# Editing a nanobody against a bacterial HMA domain

The site on this bacterial HMA domain-containing protein poses a mixed chemical problem. A helical stretch exposes nonpolar side chains among polar ones, while the neighbouring strand offers backbone hydrogen bonds between acidic residues. A binder has to cover the greasy surface without burying polar groups unpartnered.

Target sequence: MATTHYKTNLKCNGCIAAVMPSLDAIEGLTAWEVDLASPEKELTAEINSEEVSEKIITAFSEAGYEASRK

Starting nanobody (VHH): EVQLVESGGGVVQPGGSLRLSCAASGFTASRHSMYWYRQAAGIERELIARIDTDDDIDYVDSVKGRFTISRDNSENTMYLQMNSLRAEDTGLYYCAALVYNYATDTVRGYWGQGTLVTVSS

Co-folded model of the target and the binder:
């Protein structure tokens, strides 16, 4: 298990709701949360392998948003 | 502990009705944005209805006029009344919530386990 952090372009609950199905589909993503106070709208994710990090980034892109690993 | 539990799914003929429930615990449902999604076999979950903190409601076009979202604040439960059901409405129905922690200014998404709706003749 590893804690990983991502810059995102999420701005609101509607944005988060839009990516939720794609995030839920990721095997190995065990928990996530979004820091709305951060200028980067940081997503923090608990992952069970490094491959999951790329799937998170892809999930954001498929939903029409962006994430990059910090 | 935040938990969402769906119920009310079942087998129904085309044109029939079902009422789904989403019992919430660990947070106050009326103070949070809550959502219904559905998932047909082999496709991603689709957002179909939302209810915001001011009871502002929105639906996707495919369910407008047939489905009605509501909340019962005394039971901390969200509902989806589904009328005029069609075969294409078959799938797993999930409720979801975005729950804020105002002390840390973070948001987490939570899902229920889903309830199956089958519309077949």

All structures and outcomes here are computed rather than measured, so read every effect on binding as a prediction. Numbering runs sequentially along each chain, not by an antibody scheme, and residues are the binder's unless marked as the target's.

At the start, CDR3 spans helix and strand. Leu98 touches target Asn13, Ile16 and Met20, Thr106 lies along target Glu33 to Asp35, and Val107 pairs its backbone with target Val34. Tyr35 in CDR1 and framework residues Tyr37, Glu44, Arg45 and Trp111 cover the target helix from Ala17 to Asp24.

## Design 1: Asp105Leu

Asp105Leu leaves the modelled interaction about the same, so the start remains the running best. Acidic or nonpolar, this CDR3 residue only grazes target Asp35.

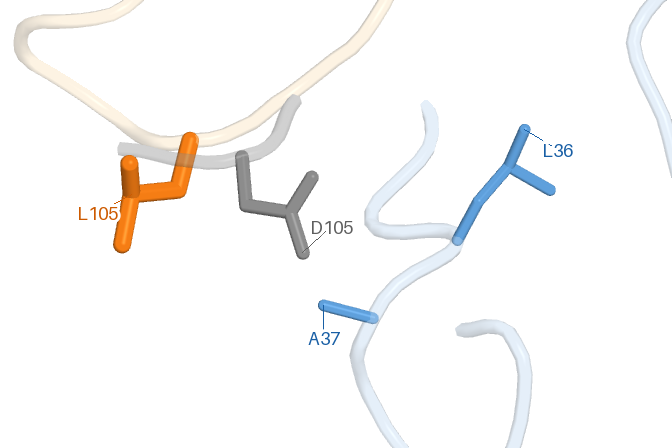
Asp105Leu, with the old side chain gray, the new one orange, and target Leu36 and Ala37 blue. The close-ups each come from a single predicted structure, whose polar contacts are dashed; some don't hold up in repeat predictions, and the text doesn't count them.

## Design 2: Gly109Lys

Gly109Lys is a predicted loss and is dropped. The CDR3 glycine lightly touches target Met20 and Trp32, whereas the lysine design has no reliable bound structure. A long, charged side chain may not fit there.

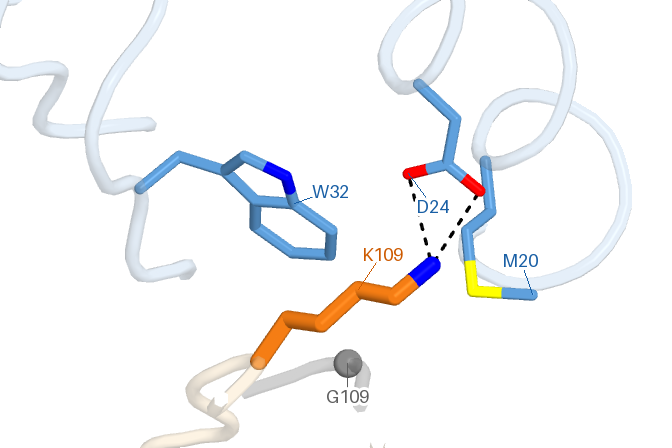
Gly109Lys beside target Met20, Asp24 and Trp32.

## Design 3: Tyr102Glu

With Tyr102Glu the modelled interaction gets stronger, giving a new running best. Neither residue at this CDR3 position keeps contact with the target. Elsewhere, Asp105 now sits near the like-charged target Asp35, which should be unfavorable, so the contacts do not explain the gain.

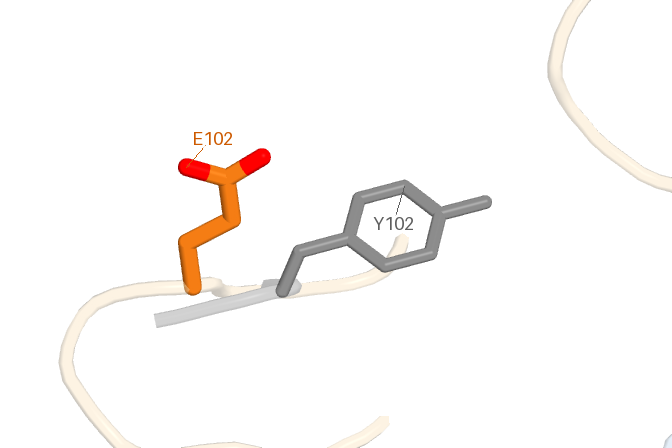
Tyr102Glu, with no target residue close enough to draw.

## Design 4: Ser33Gln + Thr104Tyr + Gly109Phe

Ser33Gln + Thr104Tyr + Gly109Phe is strongly disfavored by the calculation and discarded. Beforehand, Ser33 in CDR1 hydrogen-bonds to target Asn13, Thr104 in CDR3 brushes target Glu33, and Gly109 sits by target Met20 and Trp32. Afterwards the binder cannot be placed reliably. All three residues grow, so crowding is plausible, but no single edit can be blamed.

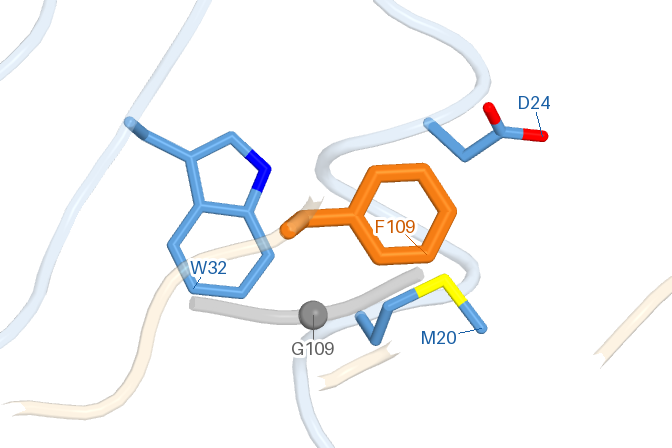
Gly109Phe with target Met20, Asp24 and Trp32.

## Design 5: Asp105Leu + Gly109Asn

Asp105Leu + Gly109Asn is inferior by the score and is not kept. Leu105 removes the like-charge pairing with target Asp35, forms a backbone hydrogen bond with target Leu36 and touches target Ala37. Asn109 hydrogen-bonds to target Asp24 and Trp32. However, Tyr35 and Tyr37 lose their hold on target Ala17, and Leu98 leaves target Asn13. The disturbed helix contacts may cost more than the new bonds return.

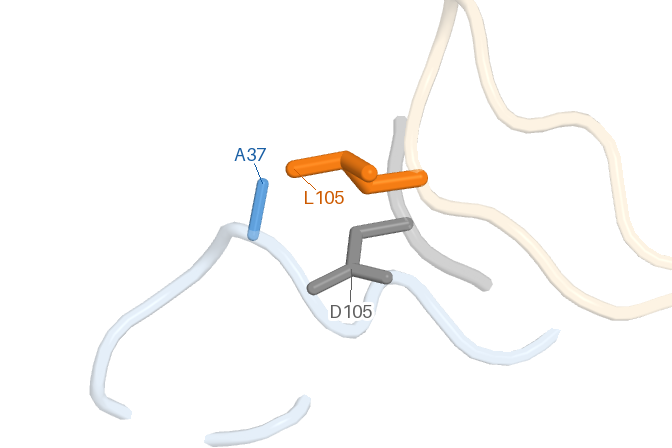
Asp105Leu near target Ala37, with the old binder laid onto the new pose.

## Design 6: Tyr110Asn

Tyr110Asn makes the modelled interaction weaker, so tyrosine stays. Both residues only skim target Met20 from CDR3. Leu98 gains contact with that methionine while Val107 loses target Ile16, suggesting that the ring helps position the loop.

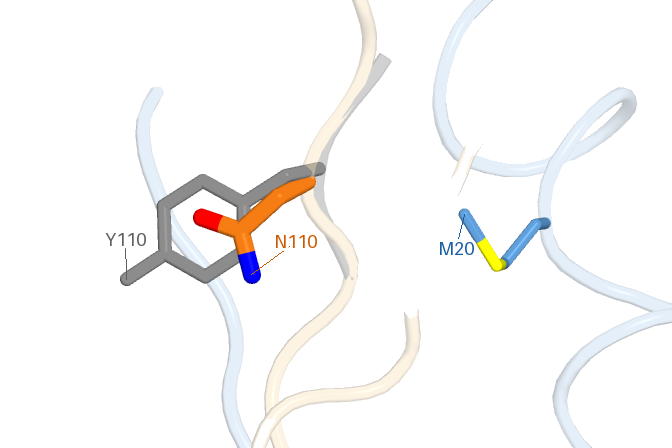
Tyr110Asn next to target Met20.

## Design 7: Ile57Thr + Gly109Asn

Ile57Thr + Gly109Asn comes out about level by the score, and the running best stands. Position 57 in CDR2 makes no lasting target contact either way. Unlike glycine, Asn109 hydrogen-bonds to target Asp24 and the backbone of target Trp32. The binder shifts, moving Tyr35 from target Ala17 to Met20, and Tyr37 from target Ala17 and Pro21 to Asp24. Again, new contacts seem to come at the expense of old ones.

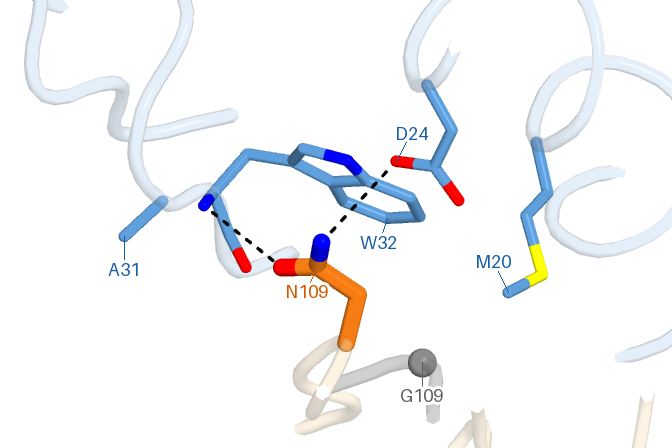
Gly109Asn among target Met20, Asp24, Ala31 and Trp32.

## Design 8: Ser33Asp

Ser33Asp brings a predicted gain and is carried forward. Aspartate keeps serine's hydrogen bond to target Asn13 and also rests against that residue. A carboxylate is a good partner for an amide, and the closer fit may outweigh the loss of a salt bridge between Arg108 and target Glu33.

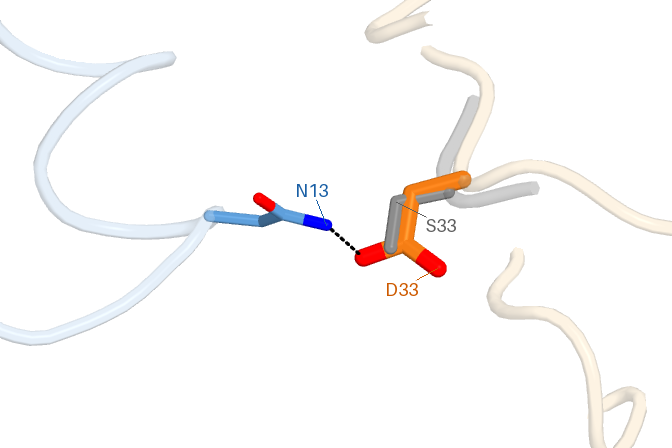
Ser33Asp beside target Asn13.

## Design 9: Asp33Pro

Asp33Pro is disfavored by the calculation, so aspartate stays. Proline still touches target Asn13, but the hydrogen bond is gone. Its rigid ring may also strain CDR1.

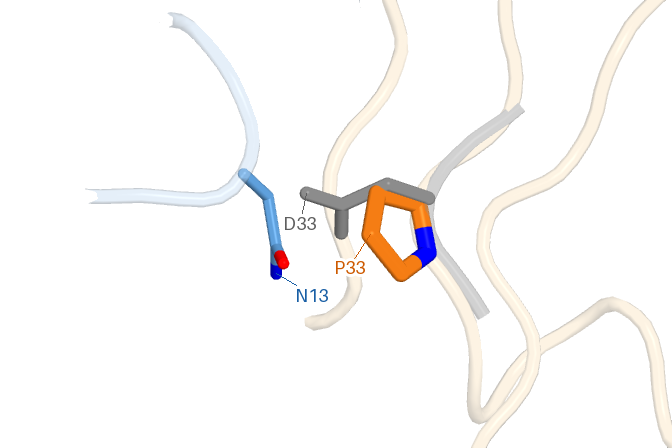
Asp33Pro beside target Asn13.

## Design 10: Leu98Thr + Tyr100Leu + Thr106Met

Leu98Thr + Tyr100Leu + Thr106Met, all in CDR3, is superior by the score and becomes the running best. Thr98 retains leucine's contacts with target Asn13 and Ile16 and adds a hydrogen bond to that asparagine, while Asp33 loses its own. Met106 gives up threonine's hydrogen bond to target Glu33 but still lies along the strand, and Val107 now reaches target Leu36. Position 100 has no stable contact before or after. This design alone cannot divide the credit.

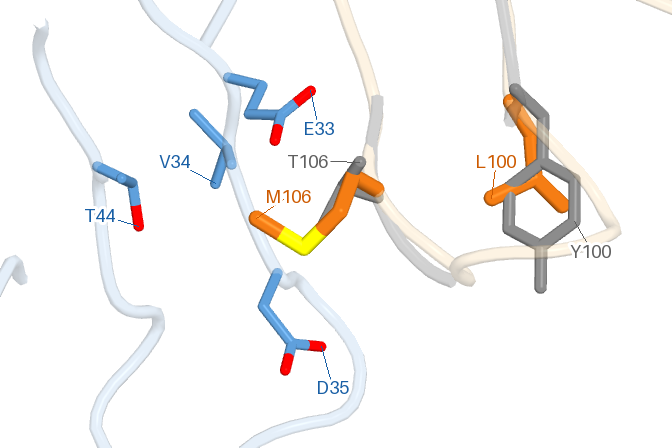
Thr106Met and Tyr100Leu with target Glu33, Val34, Asp35 and Thr44.

## Design 11: Asp105Ile + Arg108Lys + Gly109Arg

Asp105Ile + Arg108Lys + Gly109Arg produces a large predicted loss and is dropped. The original CDR3 residues touch the target strand and target Met20 only lightly, and the edited binder has no dependable placement. Bulk at 109 is a suspect, given design 2, but is not isolated here.

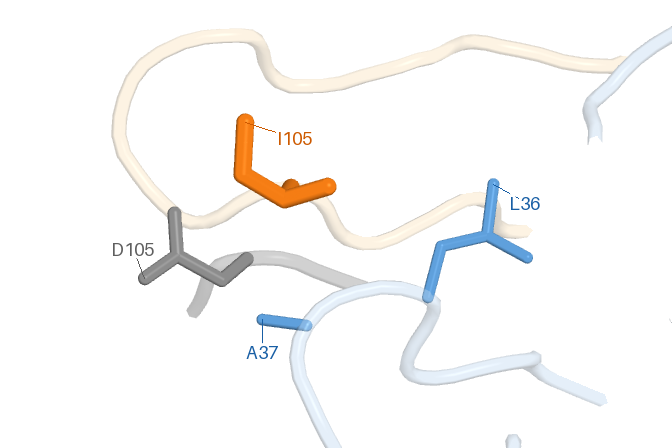
Asp105Ile near target Leu36 and Ala37.

## Design 12: Thr28Asp

Thr28Asp makes little predicted difference and is not adopted. That fits a CDR1 position where neither side chain consistently meets the target.

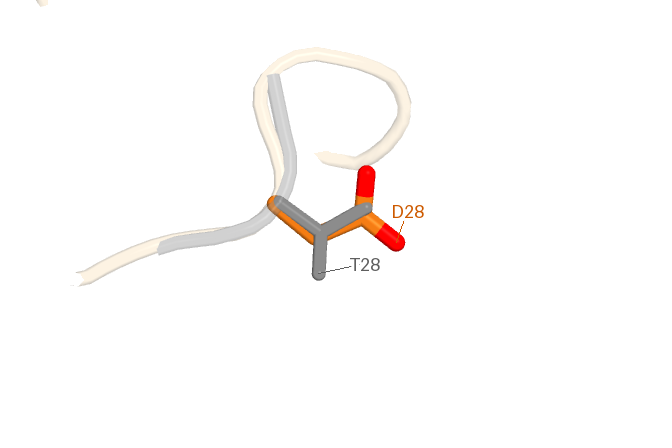
Thr28Asp, with no target residue in drawing range.

## Design 13: Asp33Gln + Gly109Asp

With Asp33Gln + Gly109Asp the modelled interaction gets far weaker, and both edits are discarded. Asp33 rests against target Asn13 in the running best, but the new complex is too uncertain to read. A carboxylate at 109 could be poorly solvated beside target Met20 and Trp32, though glutamine may share the blame.

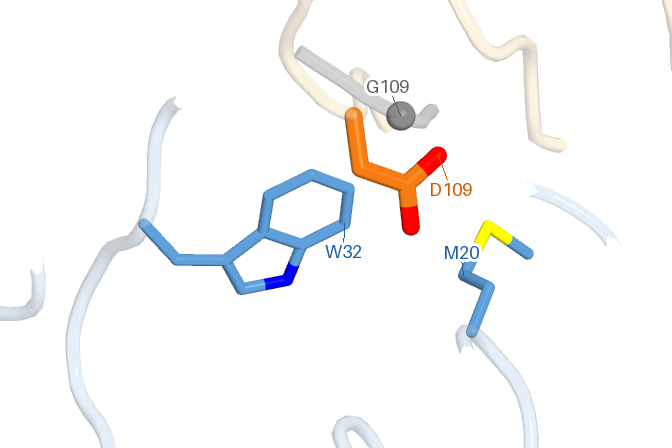
Gly109Asp with target Met20 and Trp32.

## Design 14: Thr98Glu

Thr98Glu is far inferior by the score, so threonine remains. It fits against target Asn13 and Ile16, whereas glutamate yields no trustworthy complex. The likely problem is a longer, charged side chain forced against a largely nonpolar part of the helix.

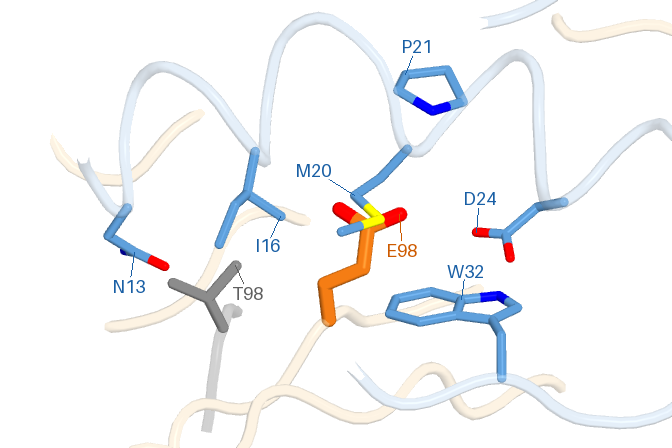
Thr98Glu with target Asn13, Ile16, Met20, Pro21, Asp24 and Trp32.

## Design 15: Asp105Leu

Asp105Leu, now on the updated running best, is again about neutral in the calculation and is not kept. Either residue makes only glancing contact with target Val34 and Asp35.

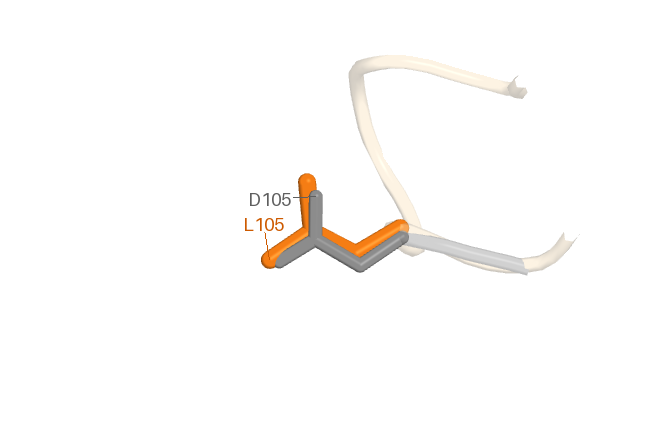
Asp105Leu, with no target residue near enough to show.

## Design 16: His32Asn + Asp105Leu

His32Asn + Asp105Leu is favored by the calculation, and both edits enter the running best. Position 32 in CDR1 has no persistent target contact, and 105 still just grazes target Val34 and Asp35. Since leucine alone changes little, the gain probably comes from Asn32 or from the pairing. The contacts do not show why.

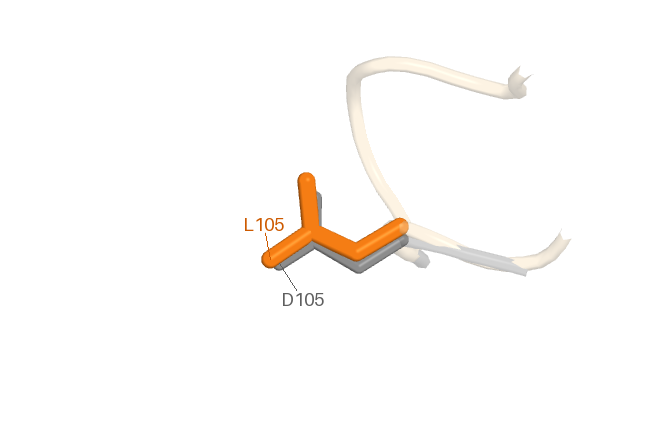
Asp105Leu, with no target residue near enough to show.

## Design 17: Thr98Leu

The reversion Thr98Leu gives a predicted loss and is rejected. Leucine touches target Asn13 and Ile16 as threonine does, but lacks its hydrogen bond to Asn13. Asp33 regains its bond to that asparagine, apparently without compensating. This single edit supports a contribution from Thr98 to the gain in design 10.

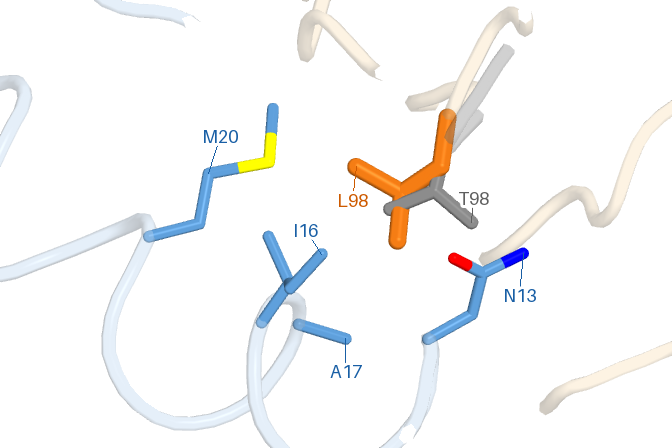
Thr98Leu facing target Asn13, Ile16, Ala17 and Met20.

## Design 18: Ile57Thr + Thr98Leu + Glu102Tyr

Ile57Thr + Thr98Leu + Glu102Tyr weakens the modelled interaction, leaving the running best unchanged. Position 98 gains contact with target Ala17 but again cedes its hydrogen bond with target Asn13 to Asp33. Tyr35 loses its bond to that asparagine's backbone, and Arg108 leaves target Glu33. Positions 57 and 102 remain without stable contacts. Designs 3 and 17 suggest that both reversions could contribute.

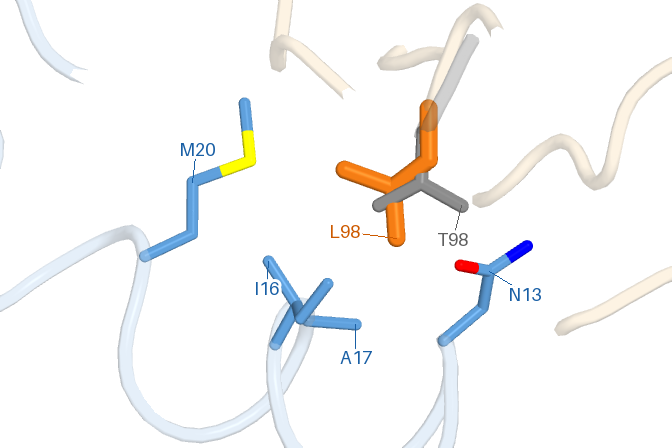
Thr98Leu with target Asn13, Ile16, Ala17 and Met20.

## Design 19: Ala96Phe + Arg108Tyr

Ala96Phe + Arg108Tyr is a large predicted loss and is not retained. In CDR3, Ala96 just reaches target Met20 and Arg108 leans on target Glu33. With both rings present, no reliable binding arrangement emerges. Crowding at 96 or lost positive charge beside the acidic strand could be responsible.

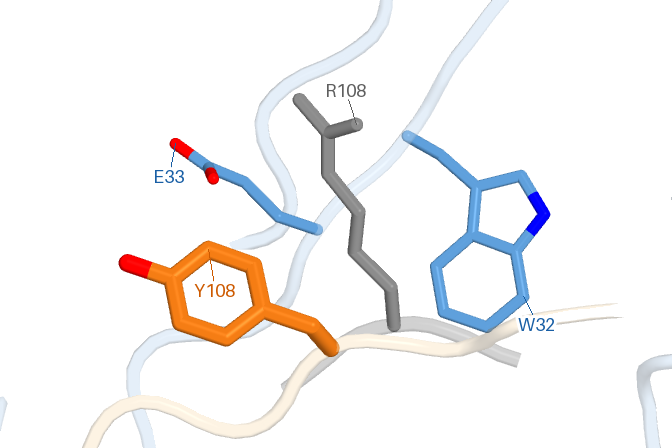
Arg108Tyr near target Trp32 and Glu33.

## The final design

Design 16 is the overall best and is far superior to the start by the score, with a confidently predicted interface. It carries His32Asn + Ser33Asp + Leu98Thr + Tyr100Leu + Tyr102Glu + Asp105Leu + Thr106Met.

Final sequence: EVQLVESGGGVVQPGGSLRLSCAASGFTASRNDMYWYRQAAGIERELIARIDTDDDIDYVDSVKGRFTISRDNSENTMYLQMNSLRAEDTGLYYCAATVLNEATLMVRGYWGQGTLVTVSS

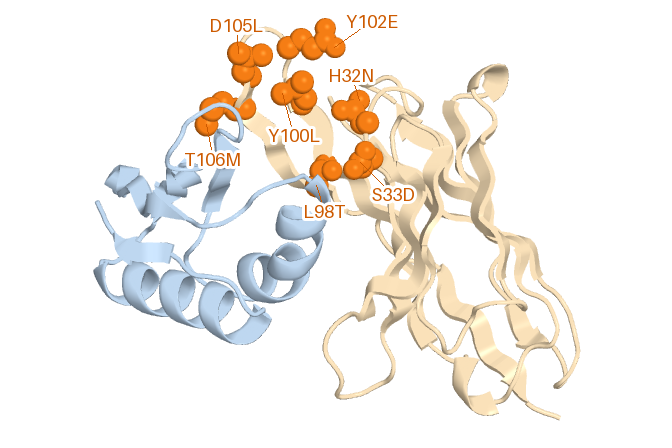
The final complex, with the target pale blue, the binder pale orange, and side chains that differ from the start as orange spheres.

## What this target wants from a binder

Along the helix, the predictions favor aromatic residues that also hydrogen-bond. Tyr35 and Tyr37 cover target Ala17 and Pro21 while bonding to the helix backbone, and Trp111 covers target Met20 and Pro21 while bonding to target Asp24. Glu44 bonds to target Ser22, and Arg45 flanks target Pro21. Around target Asn13, short polar side chains are preferred: aspartate at 33 and threonine at 98.

Along the strand, the favored arrangement keeps Val107 paired with the backbone of target Val34, Met106 stretched over target Glu33 to Asp35, and Arg108 against target Glu33. Position 105 accepts aspartate or leucine. Glu102, Tyr110 and probably Asn32 are favored despite little or no direct contact.

The predictions argue against proline at 33, glutamate or leucine at 98, and the paired aromatics at 96 and 108. Glycine is the safest choice at 109: no design replacing it gives a predicted gain, even when it adds hydrogen bonds.